The starting design was a helical minibinder of 71 residues, modelled against a phage protein from Clostridium botulinum.

Target sequence: MSMNADFQVILKKENDKGEIIDKPLTIVCQSKNPARMVDFHCECIGKNGQMLVGTFVEKAVEENLIVSPKNLIEQINESENVIELYAEIMKEVAEFSDNPKRYRLAKETSKLKDKEQSNK

Starting binder: SLNLREFVERFFRLPRGERAAAAAEYLARLRDAYRADPSLSLEASAYFVRFLYRRFVGGDEFDKLFDEAFQ

Folding the sequences together gives this model.
Amino acid sequence: MSMNADFQVILKKENDKGEIIDKPLTIVCQSKNPARMVDFHCECIGKNGQMLVGTFVEKAVEENLIVSPKNLIEQINESENVIELYAEIMKEVAEFSDNPKRYRLAKETSKLKDKEQSNK
Amino acid sequence: SLNLREFVERFFRLPRGERAAAAAEYLARLRDAYRADPSLSLEASAYFVRFLYRRFVGGDEFDKLFDEAFQ
């Protein structure tokens, strides 16, 4: 029925000393049917006729296109790299929702290549 | 002129055989605008156009155009 996939992003967080620390975060997506995805994208077009990336990511969480973490928006907005995170997440979710099977296959192929290199 | 809602409405009104050319033409306009003034909105618009093409036209030729413009 629906298909799930995950990907990682890196949150940039400032510590007490003013240093930027990397924190990995795993994001889990759930596929939707193509007809819904057309409407979903159209709902993210702003008054000026351009795609609203923030709206895309926020609606994705609301509608379970992104199923984990539920507080994703809060975590993004607490980070130092908010704009880069919105861009990266939108791209990954768009790639996944476009063809979930192909996305999962590409992820599995990357994991196998990484294991192969590690075993050398 | 780069209004995505207007493009989407036009895309679905066009005869099926004319959709590939319309999408390619619009992508080229997005590319030119992006090269002049990069933005997340333009890039996100291009991802939606690619989704429409893959879903309603098919074939691999648009992916090459997309990659040359935005990858």

All structures were computed, and each mutation's effect was inferred from the predicted interface rather than measured.

The binder sat mainly on its third helix. Ala44, Phe48 and Phe51 covered a largely nonpolar surface formed by target Met37, Val38, His41, Cys42, Met51 and Met90, while binder Tyr47 lay across target Lys91, Ala94 and Glu95. Alongside, binder Glu43, Arg50 and Arg54 made salt bridges to target Lys91, Glu95 and Asp98, respectively. From the binder's first helix, Leu4 and Arg5 reached the target loop carrying Ile45 and Gly49. Each mutant was compared with its parent, the best design up to that point.

## Tyr47 to Glu

Tyr47 to Glu was likely very detrimental to binding, relative to the parent. Glutamate gave up the ring's packing against target Lys91, Ala94 and Glu95 and put a negative charge beside Glu95, and probably both changes hurt. Binder Ser41 also lost its hydrogen bond to the target backbone.

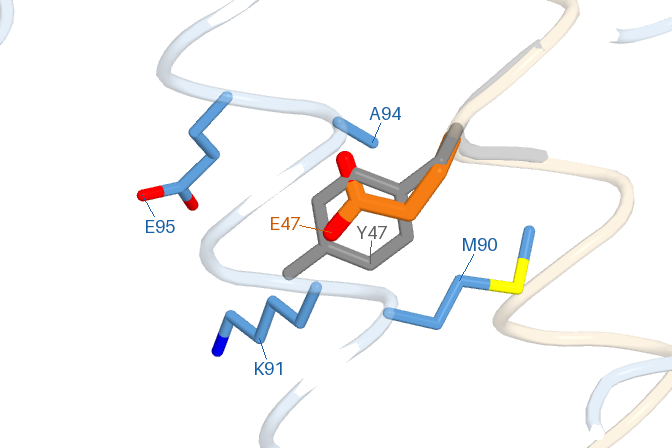
Tyr47 to Glu, with the old side chain gray, the new one orange, and target Met90, Lys91, Ala94 and Glu95 blue. In every panel, a dashed line is a polar contact in that particular model; the text counts only contacts that most of the models share.

## Arg55 to His

With Arg55 to His in place, the binder appeared to match the parent in predicted binding. Late in the third helix, histidine kept the contact with target Pro34 and hydrogen bonded to the backbone of target Asp98. Binder Arg50 gained a salt bridge to that aspartate, but binder Phe51 left target Val38, perhaps offsetting the gains. Arginine stayed.

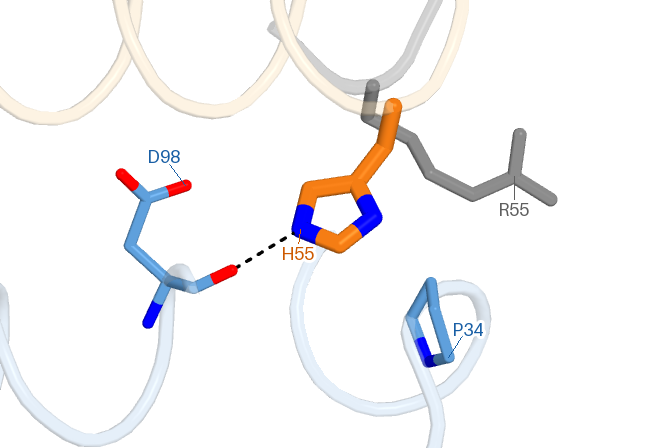
Arg55 to His, beside target Pro34 and Asp98.

## Phe48 to Tyr

In this binder, Phe48 to Tyr sharply reduced predicted binding. The phenylalanine, midway along the third helix, had nestled against target His41, Cys42 and Met51, whereas the mutant could not be placed reliably. I suspect the site had neither room nor a partner for the added hydroxyl.

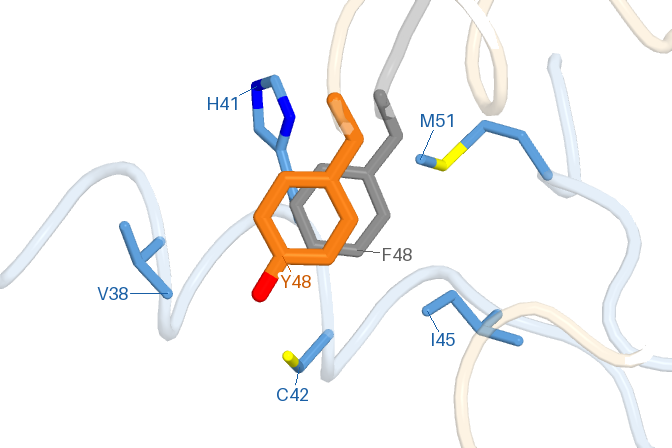
Phe48 to Tyr, among target Val38, His41, Cys42, Ile45 and Met51.

## Pro15 to Ser

Pro15 to Ser was predicted to benefit binding and was carried forward. Neither residue at this binder loop position made a lasting contact with the target, so the contacts did not explain the gain.

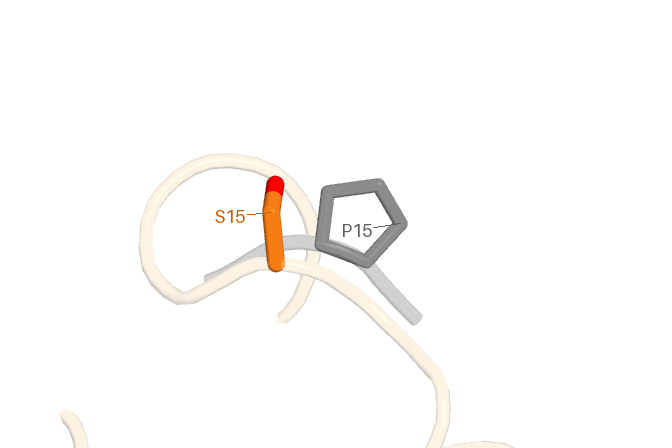
Pro15 to Ser, with no target residue near enough to draw.

## Phe48 to Ala

With Phe48 to Ala, the binder was predicted to fall far short of the parent. No dependable binding pose emerged, presumably because a methyl group could not fill the space the ring had occupied against target His41, Cys42 and Met51.

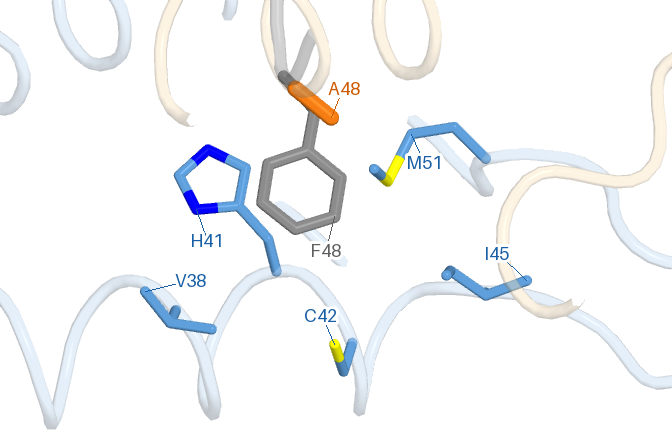
Phe48 to Ala, laid onto the earlier design's pose, with target Val38, His41, Cys42, Ile45 and Met51.

## Glu43 to Val

Glu43 to Val boosted modelled binding and joined the parent. The glutamate, early in the third helix, had packed against target Lys91 and paired with its charge, while valine only grazed target Met90 and Lys91. Exposed salt bridges often contribute little, which may be why this one was dispensable, but no new contact accounted for the improvement.

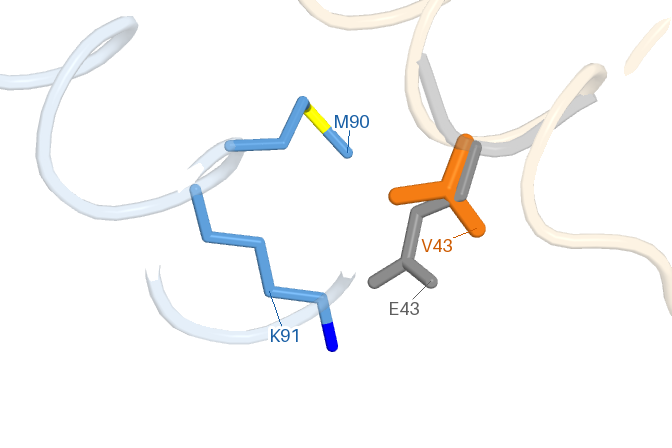
Glu43 to Val, next to target Met90 and Lys91.

## Ser41 to Thr

Ser41 to Thr was predicted to be detrimental to binding. Both residues hydrogen bonded from the start of the third helix to the backbone of target Met51. Since the bond survived, the cost may have come from fitting an extra methyl group so close to the target loop.

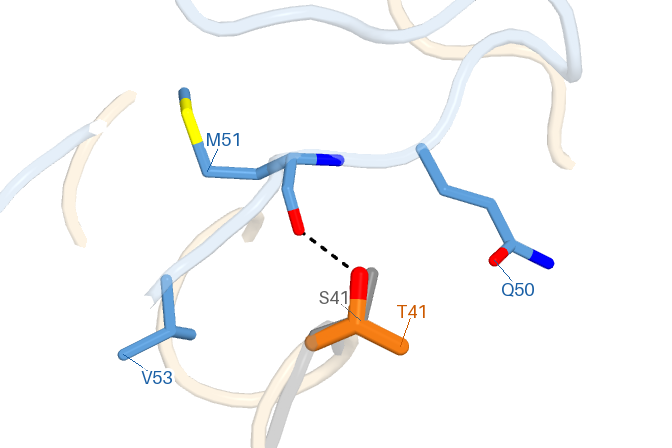
Ser41 to Thr, with target Gln50, Met51 and Val53.

## Ala44 to Gly

With Ala44 to Gly in place, the binder appeared in the predictions to underperform the parent. The alanine methyl had rested on target Met51 and Met90, which glycine scarcely reached, and binder Leu40 lost its contact with target Met90 too. Glycine may also have loosened the third helix.

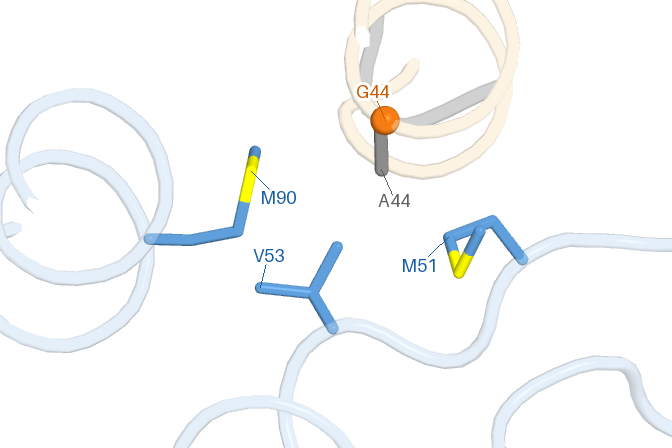
Ala44 to Gly, facing target Met51, Val53 and Met90.

## Phe48 to Glu

Phe48 to Glu greatly reduced computed binding. Glutamate still touched target His41 and Met51, even hydrogen bonding to the histidine, but no longer met target Cys42. Binder Phe12, Leu40 and Ser41 lost contacts, although binder Asn3 and Phe51 gained some. A hydrogen bond was probably poor compensation for putting a charge in a greasy site.

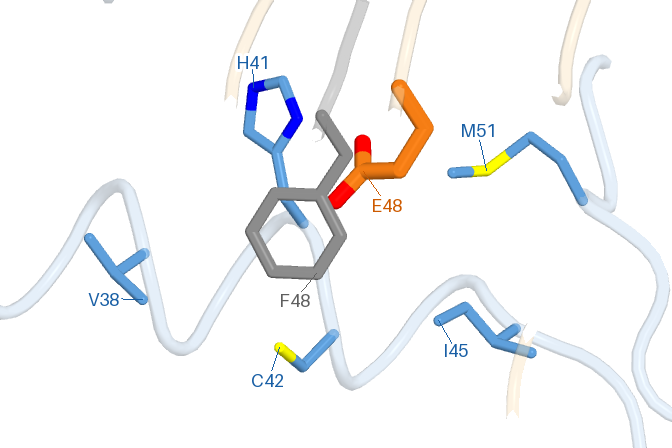
Phe48 to Glu, among target Val38, His41, Cys42, Ile45 and Met51.

## Phe56 to Lys

Phe56 to Lys was likely neutral for binding and was not kept. At the end of the third helix, lysine dropped the ring's contact with target Val38, which binder Leu52 took up. Binder Arg55 gained a salt bridge to target Asp98, while binder Leu40 came away from target Val53 and Met90, apparently an even trade.

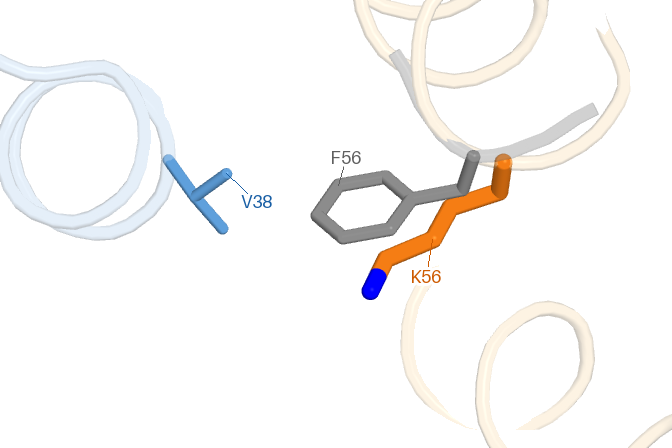
Phe56 to Lys, near target Val38.

## Phe56 to Val

With Phe56 to Val, the binder was predicted to outbind the parent, and so replaced it. Again binder Leu52 took over the contact with target Val38. Binder Arg50 now packed against target Asp98, and binder Phe51 shifted from that residue to target Ser97. Valine itself made no persistent contact, so its benefit was probably indirect.

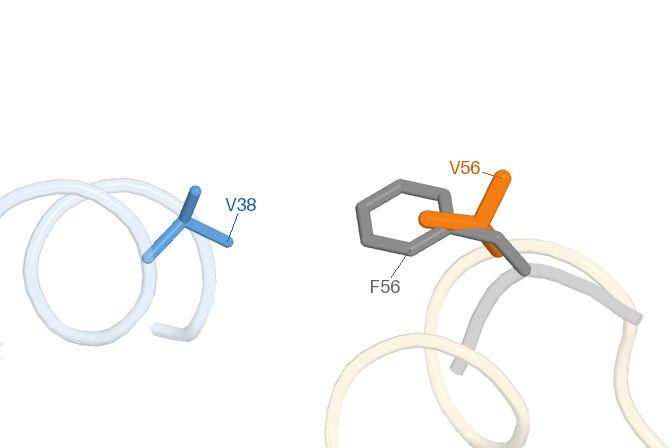
Phe56 to Val, near target Val38.

## Asn3 to Thr

In this binder, Asn3 to Thr cut predicted binding severely. The asparagine, just ahead of the first helix, had only brushed target Asn48 and Gly49. Threonine sat more firmly against that glycine, and binder Arg50 lost its packing on target Asp98. These modest changes did not explain so large a loss.

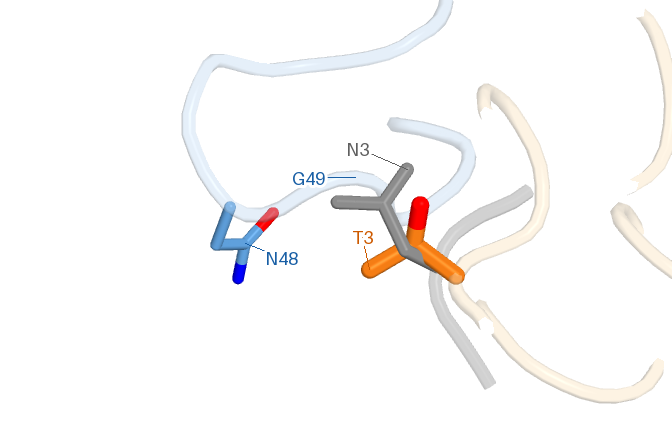
Asn3 to Thr, beside target Asn48 and Gly49.

## Ser41 to Phe

Ser41 to Phe was expected to be highly detrimental relative to the parent. It removed the hydroxyl that bonded to the backbone of target Met51, and the binder's placement became uncertain. Together with the threonine mutant, this suggested a position with little room to spare.

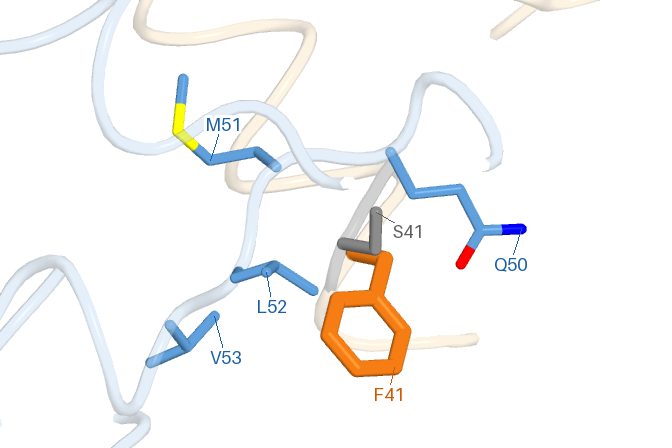
Ser41 to Phe, with target Gln50, Met51, Leu52 and Val53.

## Arg5 to Phe

With Arg5 to Phe in place, the modelled binder underperformed the parent by a wide margin. Phenylalanine still lay against target Ile45 but could not make arginine's hydrogen bond to its backbone, and binder Phe12 parted from target Val38. That bond may have helped seat the whole first helix.

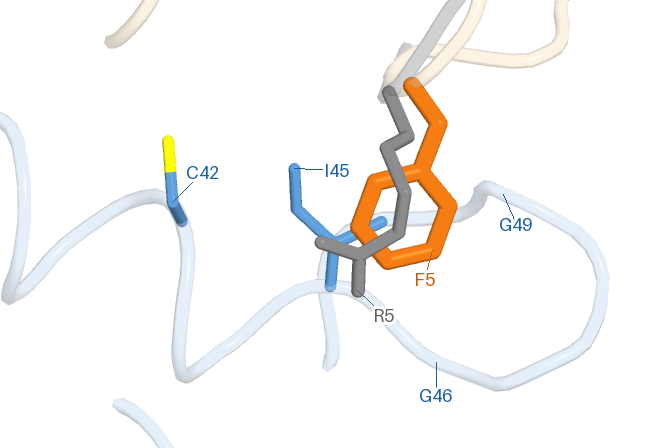
Arg5 to Phe, with target Cys42, Ile45, Gly46 and Gly49.

## Phe51 to Lys

Phe51 to Lys strongly reduced predicted binding. This third-helix ring had spanned target Met37, Val38, His41 and Ser97, and without it no convincing pose was found. A flexible, charged side chain was presumably a poor cover for that mostly nonpolar patch.

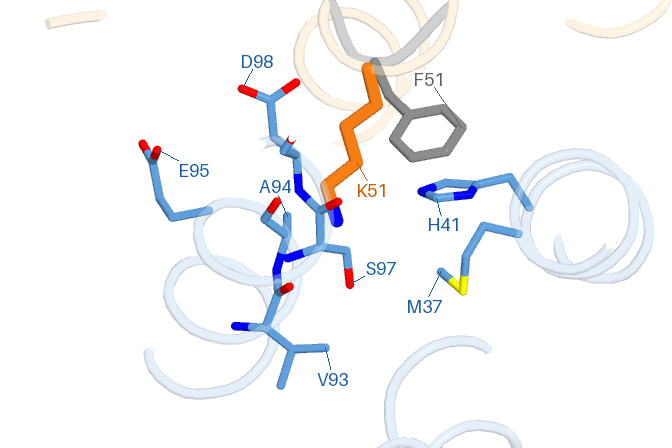
Phe51 to Lys, laid onto the earlier design's pose, with target residues including Met37, His41, Ser97 and Asp98.

## Ser45 to Lys

Ser45 to Lys was likely very harmful to binding. The serine, also on the third helix, had made only glancing contact with target Met51, yet the mutant had no well-defined pose. Serine may have suited the position simply by being small where the binder approached the target loop.

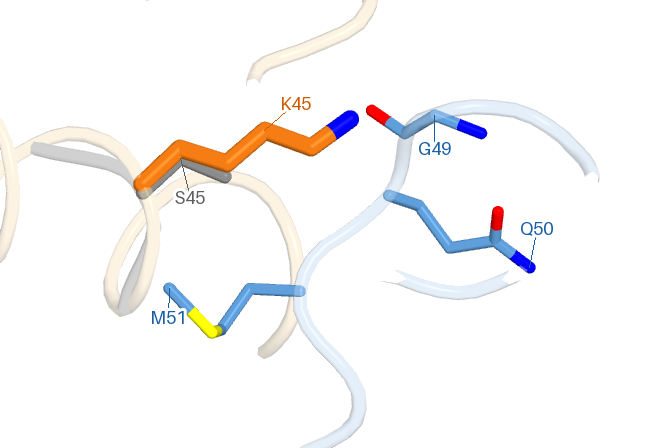
Ser45 to Lys, laid onto the earlier design's pose, with target Gly49, Gln50 and Met51.

## Phe62 to Leu

With Phe62 to Leu, the binder was computed to outbind the parent, and the mutation was kept. Neither residue, on the fourth helix, consistently touched the target. However, binder Asp63 no longer sat close to target Asp98, so repacking within the binder may have relieved a charge repulsion.

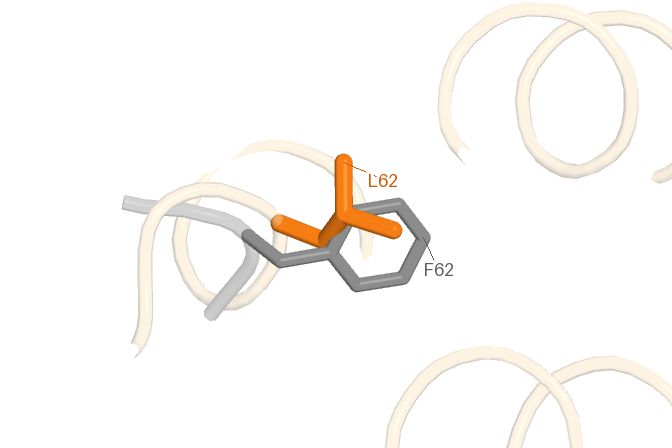
Phe62 to Leu, with no target residue close enough to show.

## Leu40 to Glu

Leu40 to Glu did not appreciably alter predicted binding, and leucine stayed. At the start of the third helix, glutamate preserved the contact with target Ala87 and added a salt bridge to target Lys91. As at binder position 43, pairing with this lysine seemed to be worth little.

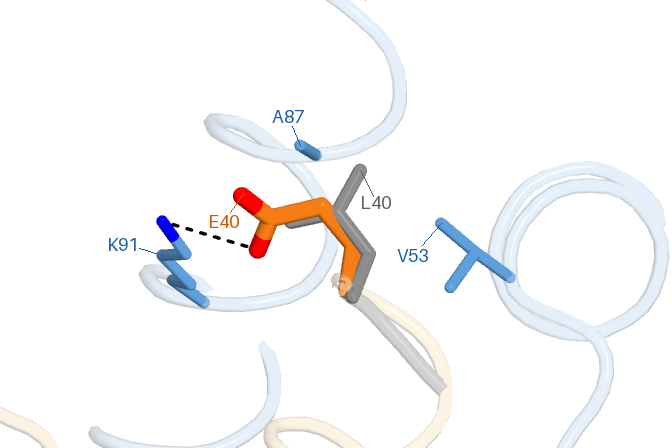
Leu40 to Glu, with target Val53, Ala87 and Lys91.

## The resulting design

The best design combined Pro15 to Ser, Glu43 to Val, Phe56 to Val and Phe62 to Leu. It had a confidently modelled interface and was predicted to bind far better than the start.

Final binder: SLNLREFVERFFRLSRGERAAAAAEYLARLRDAYRADPSLSLVASAYFVRFLYRRVVGGDELDKLFDEAFQ

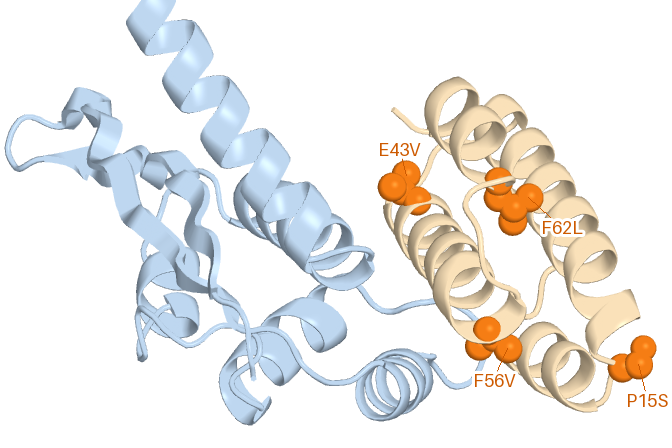
The final complex, with the target pale blue, the binder pale orange and the side chains that differ from the start as orange spheres.

The predictions favored a binder whose third helix presented Tyr47, Phe48 and Phe51 to the target. Charged replacements were costly at all three, and position 48 accepted neither alanine nor tyrosine. Near target Met51, they favored small binder residues: serine at 41 for its backbone hydrogen bond, alanine rather than glycine at 44, and serine rather than lysine at 45. Facing the same target loop, binder Arg5, with its own bond to the target backbone, and binder Asn3 were best retained.

The predicted gains all lay outside this core, with serine at binder position 15 and modest aliphatic side chains at 43, 56 and 62, none of which touched the target much. Salt bridges to target Lys91 brought no evident advantage. Above all, the predictions argued against charge in the aromatic core and added bulk where the third helix met the target loop.